# Design review: a nanobody against an HSP90 family chaperone

## The starting design and its site

The target was an HSP90 family molecular chaperone from Pseudomonadota, possibly a single domain of it.

Target sequence: MAKPVLEVNPRHALVEKLSALGGGDEAVRADATHLLFDEARIADGELPVDPRAFSARLMRLMERGIG

Starting nanobody (VHH): QVQLVESGGGLVQAGGSLRLSCAASGNLSRMNAVGWYRQTPGSQRELVATIGIIAGITAGNTNYVDSVKGRFTISGDNAKNTVYLQMSSLKPEDTAVYYCNLLKIDIDEGDASMYWGQGTQVTVSS

Predicted complex (target, then binder):
Amino acid sequence: MAKPVLEVNPRHALVEKLSALGGGDEAVRADATHLLFDEARIADGELPVDPRAFSARLMRLMERGIG
Amino acid sequence: QVQLVESGGGLVQAGGSLRLSCAASGNLSRMNAVGWYRQTPGSQRELVATIGIIAGITAGNTNYVDSVKGRFTISGDNAKNTVYLQMSSLKPEDTAVYYCNLLKIDIDEGDASMYWGQGTQVTVSS
């Protein structure tokens, strides 16, 4: 899974994009960061470390990203 | 890109049931999230339920707003790329246009996009 290092980290760019969709405040950025952390586990066929928190973060991001 | 088509809306008496469908097509990513929203005239869209999706449509945790817990169920069918909202014990207050939204998360490209369907009307008569 290791890739050559790029000038722009796609995971950082994705956090910024998700944050912008949710209005850009610090709480939204934190939610986006945790969702990306959990994404790696879900991609490996695992559950999030805290499934209830994962669901709540997703719902908050979706709720703010009306647009 | 991604297209969403809602169906299953209609007129139903209070206490009745409906199942809404949201069929997704196009370039889905490995990670998506789907939400059902509803809107009445003069109000902002309100999130109703969400489901997280891996490698297709389903397999994530679900979540609901308090006003629909115990009455609505969100689910998915990966084989059909379709997400459902099963609505039971319907009330006149549930009358609204229901919209499906998909958040496409493309980690390899570092991008996220939202897609909306055109909506399906649900009318609950007293």

All structures and binding outcomes here are predictions, with no measurements behind them. Residues are numbered sequentially along each chain, without an antibody scheme.

The nanobody sat against a mostly helical surface. Its framework residues Tyr37, Leu47, Asn63, Val65 and Trp116 covered the target's Ser55, Met59, Met62, Glu63 and Ile66. In CDR1 and CDR2, Met31, Ala33 and Ile54 met target Glu39, Leu58 and Ile42, respectively. CDR3 laid nonpolar side chains over target Leu14 and Leu18, while its Asp111 formed a salt bridge with target Lys17.

Each design was built from, and compared with, the best one so far, called the parent. All changes were in the binder.

## The loops over target Leu14, Leu18 and Leu58

In the presence of Leu103Trp/Ile107Leu/Asp108Arg, predicted binding appeared diminished. In the parent, Leu103 lay against target Leu18 and Met62, Ile107 met target Arg11, Leu14 and Glu39, and Asp108 grazed target Pro10. Tryptophan may have crowded its site, but the variant could not be placed reliably and no change was isolated.

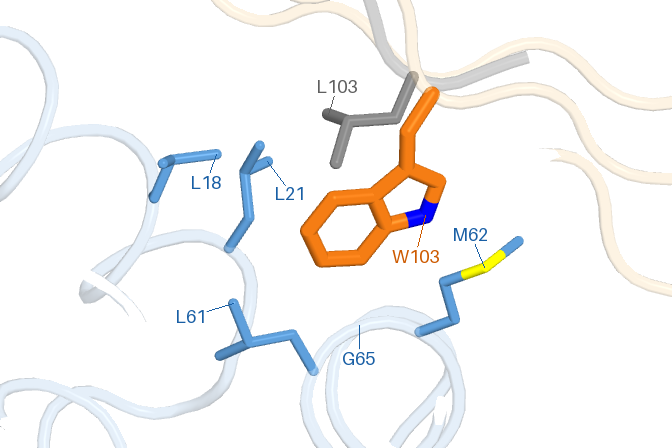
Leu103Trp is shown near target Leu18, Leu61 and Met62, with the old side chain gray, the new one orange and target residues blue. Each close-up shows one of several predicted models, with close polar atoms joined by dashes; the text goes by what most predictions agree on, which may be fewer bonds.

The Met31Ile/Gly52Ser/Ile54Gly variant was predicted to lose affinity. Met31 had rested on target Glu39 and Ile54 on target Ile42, with Gly52 just reaching target Leu58. No dependable pose emerged. Losing the Ile54 side chain was one possible cause among the three changes.

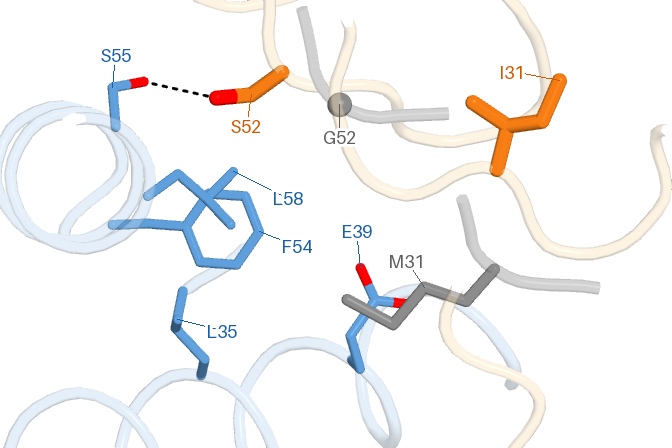
Gly52Ser and Met31Ile are shown with target Glu39, Phe54 and Leu58.

Given Ala33Ser, computed binding dropped. The alanine methyl had sat against target Leu58. Although the variant's placement was uncertain, a hydroxyl would plausibly be costly to bury beside that leucine.

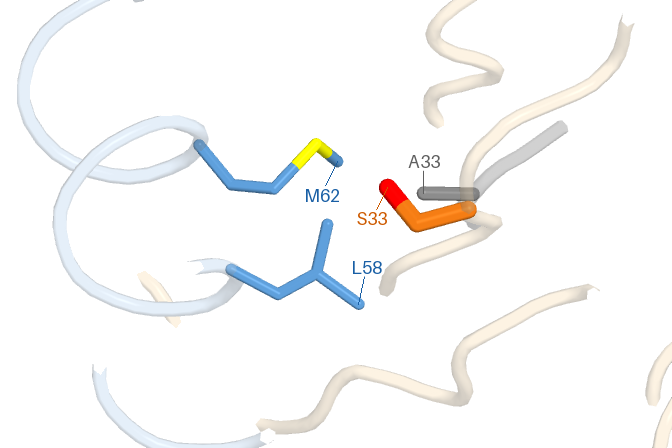
Ala33Ser is overlaid on the parent's pose beside target Leu58 and Met62.

With Ile105Thr, modelled binding improved, and this design became the parent. Threonine kept isoleucine's contact with target Leu14 and added a hydrogen bond to target Glu39. Its methyl and hydroxyl apparently suited this border between nonpolar and charged surface. Elsewhere, binder Ala33 gained target Met62 and binder Asn61 made a backbone hydrogen bond with target Ser55, while binder Thr50 and Val65 lost their contacts with target Met62 and Met59, respectively.

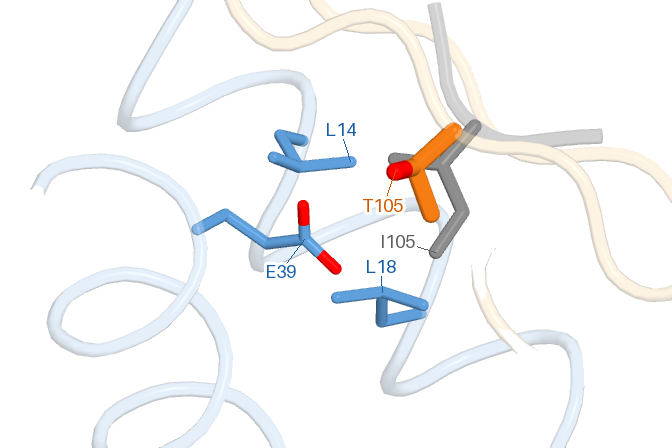
Ile105Thr is shown with target Leu14, Leu18 and Glu39.

Asp111Ile was classed by prediction as strongly affinity-reducing. It removed the carboxylate that paired with target Lys17, and no convincing complex formed. The lost salt bridge was the likely cost.

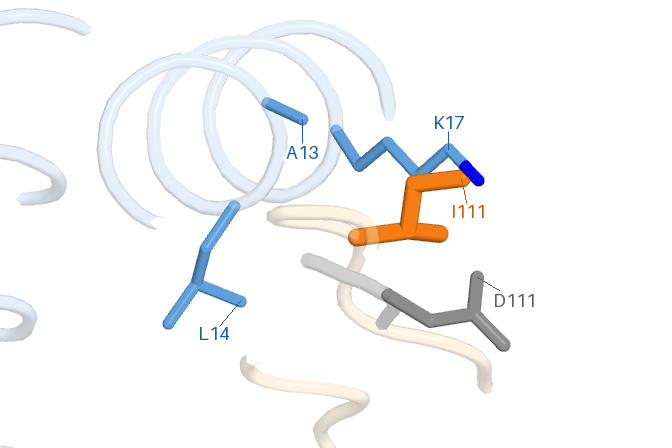
Asp111Ile is overlaid on the parent's pose near target Ala13, Leu14 and Lys17.

In simulations, Ile54Ser/Leu103Met/Ser113Ala bound far less favorably than the parent. Leu103 had leaned on target Leu18, whereas Ile54 only brushed target Ile42 and Pro48, and Ser113 target Leu21. Poorer nonpolar packing was conceivable, but without a trustworthy pose the cause stayed open.

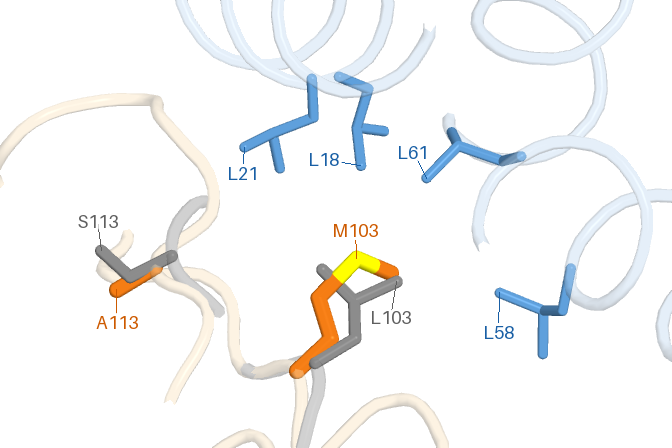
Leu103Met and Ser113Ala are overlaid on the parent's pose with target Leu18, Leu21 and Leu61.

## CDR1 beside target Glu39

With Asn32Lys present, predicted binding appeared greatly diminished. Asn32 had made no lasting target contact, and the variant found no settled pose. Lysine might seem a natural partner for nearby target Glu39, but it may have been too long for the space.

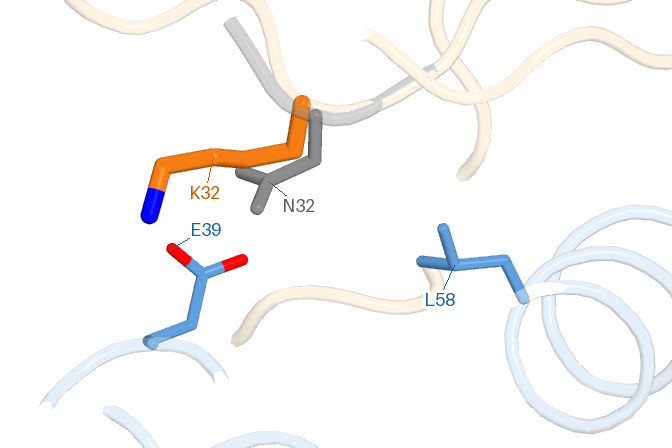
Asn32Lys is overlaid on the parent's pose near target Glu39 and Leu58.

The Asn32Ser variant was predicted to gain affinity and was carried forward alongside Ile105Thr. Unlike asparagine, serine hydrogen-bonded to target Glu39, suggesting that a short donor fitted here. Binder Tyr37 also gained packing against target Met62, while binder Ala33 left target Leu58.

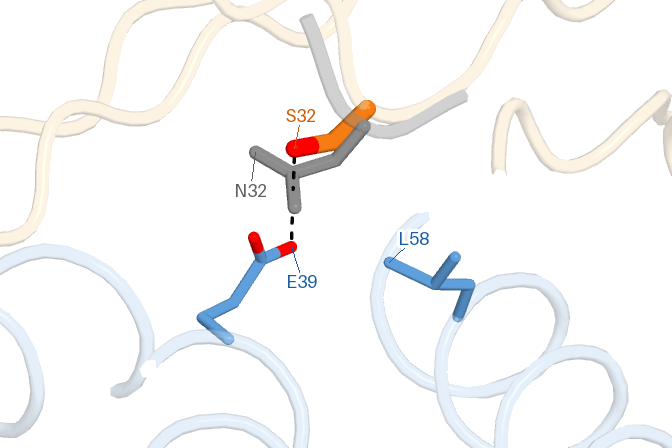
Asn32Ser is shown with target Glu39 and Leu58.

## Around target Met62

Given Thr50Leu, computed binding fell. Threonine had touched target Met59, and leucine reached target Leu58 and Met62 as well. Binder Leu47 gained packing on that same Met62 as binder Tyr37 lost it. This rearrangement may have offset the wider coverage, though the contacts did not clearly explain the decline.

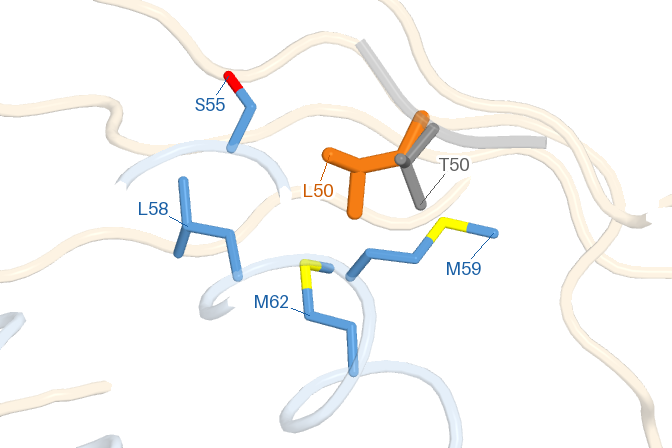
Thr50Leu is shown with target Leu58, Met59 and Met62.

With Leu103Tyr, modelled binding weakened sharply. Leucine had nestled against target Met62, and the variant had no reliable placement. A rigid ring ending in a hydroxyl was probably too large or too polar for this site.

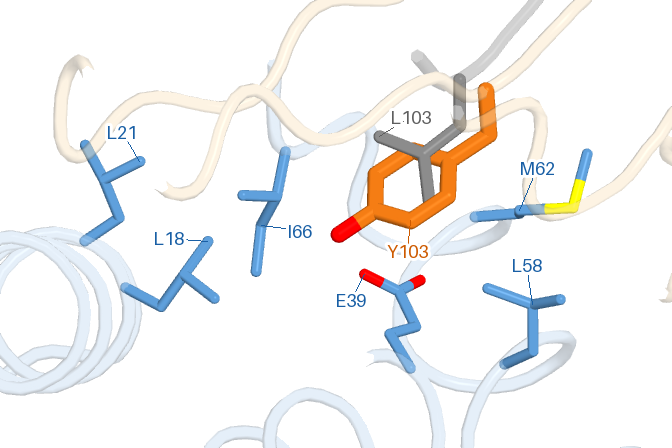
Leu103Tyr is shown among target Leu18, Glu39, Leu58 and Met62.

## CDR2 and the surface near target Phe54

The prediction for Ile54Val/Asp108Asn/Asp111Glu was a large reduction in affinity. Ile54 had contacted target Pro48 and Phe54, whereas valine met target Ile42. Asn108 still grazed target Pro10, and Glu111 preserved the salt bridge to target Lys17. These modest shifts did not account for the loss, but keeping the charge pair was evidently not enough.

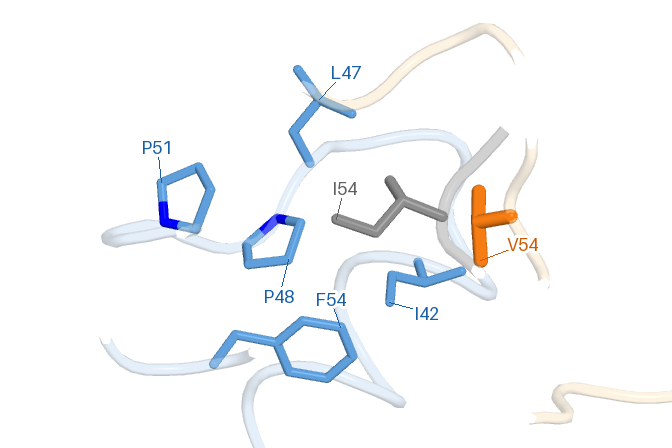
Ile54Val is shown with target Ile42, Pro48 and Phe54.

In simulations, Gly52Val bound about as favorably as the parent and was not kept. Glycine had scarcely reached target Leu58, while valine settled against target Phe54 and Ser55. However, binder Ser32 lost its hydrogen bond to target Glu39, and binder Tyr37 its packing on target Met62, so gains and losses may have cancelled.

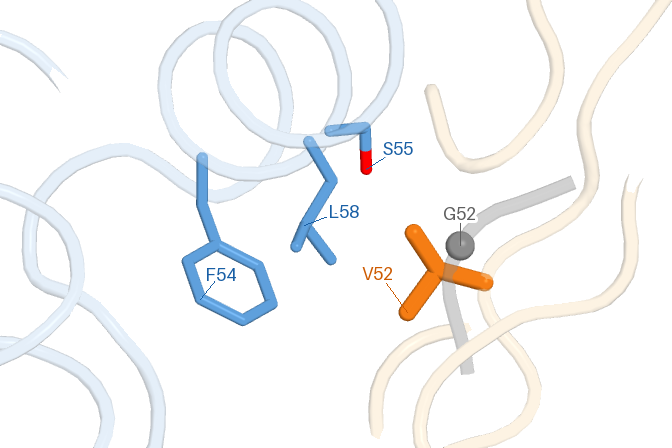
Gly52Val is shown with target Phe54, Ser55 and Leu58.

In the presence of Ile57Asn, predicted binding appeared reduced. Neither side chain held a steady target contact, so the effect was presumably indirect. The same Ser32 bond and Tyr37 packing disappeared, and new contacts from binder Met31 and Ala33 apparently did not compensate.

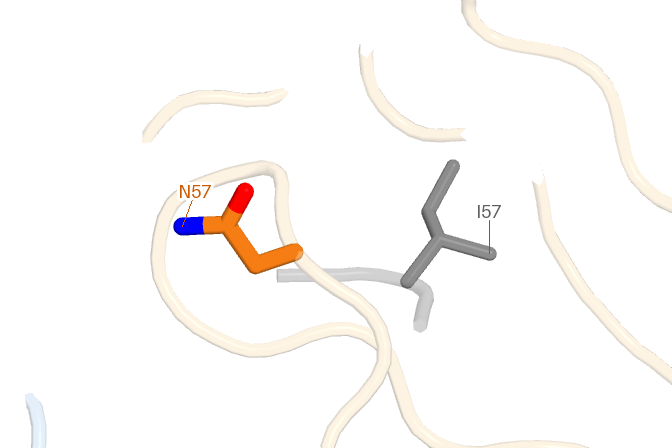
Ile57Asn is shown with the parent laid onto the new pose and no target residue near enough to draw.

## CDR3 along the target's Pro10 to Lys17 stretch

The Ile107Ala variant was predicted to lose much of its affinity. Isoleucine had fitted among target Arg11, Leu14, Leu36, Glu39 and Ala40, whereas alanine only skimmed that area. A lone methyl most likely left the pocket underfilled.

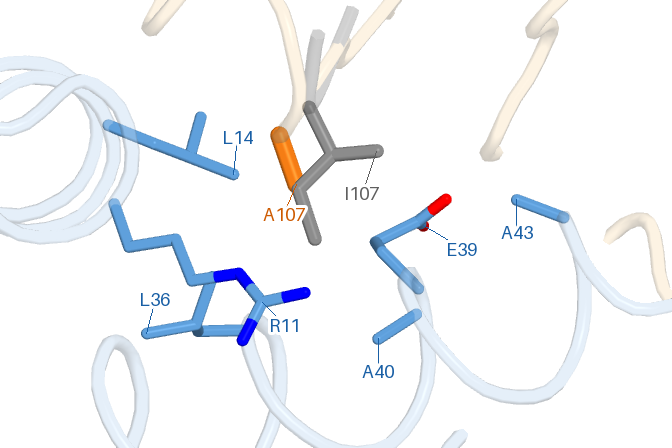
Ile107Ala is shown with target Arg11, Leu14, Leu36, Glu39 and Ala40.

Given Gly110Gln/Asp111Gln/Ser113Leu, computed binding dropped steeply. Gly110 and Ser113 had touched the target only lightly, while Asp111 held target Lys17. The variant's pose was unresolved. Losing the charge echoed Asp111Ile, although the other changes could also have contributed.

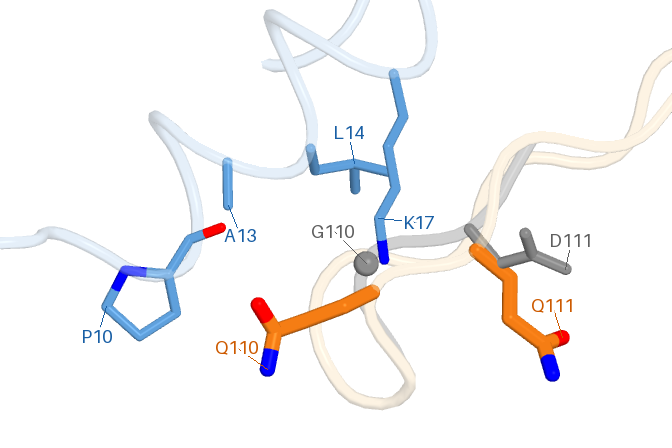
Gly110Gln and Asp111Gln are shown with target Pro10, Ala13, Leu14 and Lys17.

## The rim and center of the interface

With Arg30Lys/Ala55Asn/Thr58Ile, modelled binding improved, and all three changes entered the parent. Binder positions 30 and 58 had no steady target contact before or after, and Asn55 newly brushed target Ile42. Binder Leu103 gained target Leu61, binder Thr105 shifted its packing from target Leu14 to Glu39, and binder Met114 left target Leu21. A subtle reseating may have helped, but no single change could be credited.

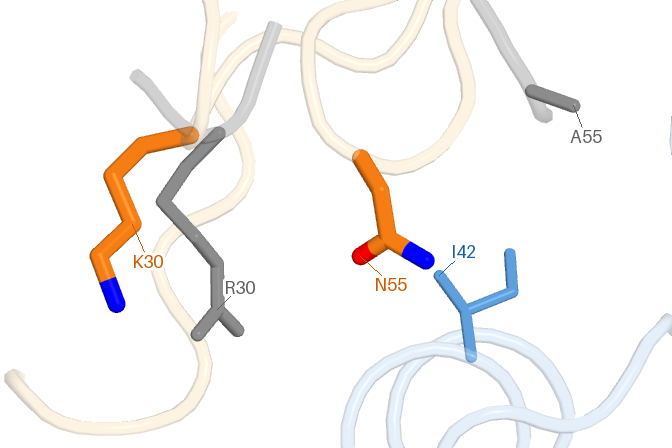
Ala55Asn and Arg30Lys are shown with target Ile42, with the parent laid onto the new pose.

Ser32Tyr/Thr50Met/Ile107Phe was computed to be strongly affinity-reducing. Ser32 had bonded to target Glu39, Thr50 had touched target Met59 and Met62, and Ile107 had filled the pocket by target Leu14 and Leu36. All three replacements were larger, so crowding was plausible, though no credible pose confirmed it.

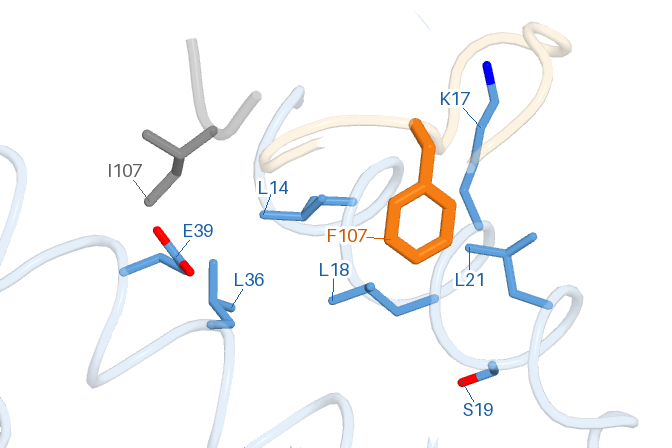
Ile107Phe is overlaid on the parent's pose with target Leu14, Leu18, Leu36 and Glu39.

## The whole interface

The best design carried Arg30Lys/Asn32Ser/Ala55Asn/Thr58Ile/Ile105Thr. It was predicted to bind far better than the start, with moderate confidence in its modelled interface.

Final sequence: QVQLVESGGGLVQAGGSLRLSCAASGNLSKMSAVGWYRQTPGSQRELVATIGIINGIIAGNTNYVDSVKGRFTISGDNAKNTVYLQMSSLKPEDTAVYYCNLLKTDIDEGDASMYWGQGTQVTVSS

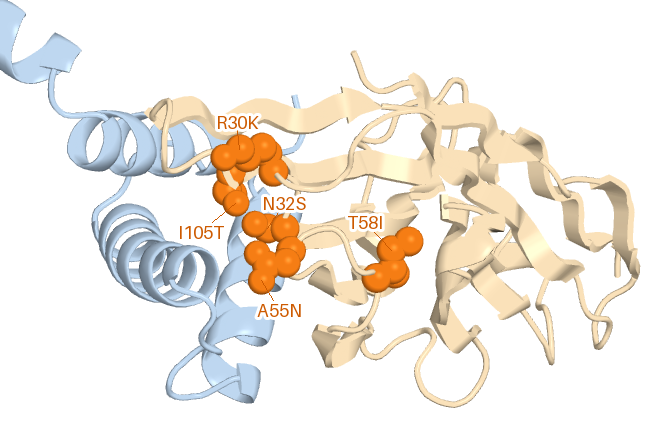
The final complex is shown with the target pale blue, the binder pale orange and side chains that differ from the start as orange spheres.

The predictions favored a binder that offered short hydroxyl side chains, Ser32 and Thr105, to target Glu39, and Asp111 to target Lys17. They also favored closely fitted side chains on the nonpolar surface: Ile107 between target Leu14 and Leu36, Leu103 against target Leu61 and Met62, and small Ala33 and Thr50 beside target Met62. Framework Tyr37, Leu47 and Asn63 held the target's Ser55 to Ile66 stretch but were never varied.

The predictions argued against shrinking binder Ile107, removing the charge of Asp111, or introducing lysine at 32, serine at 33, leucine at 50, asparagine at 57 or tyrosine at 103. Extra packing brought no predicted benefit when existing contacts with target Glu39 or Met62 were lost along the way.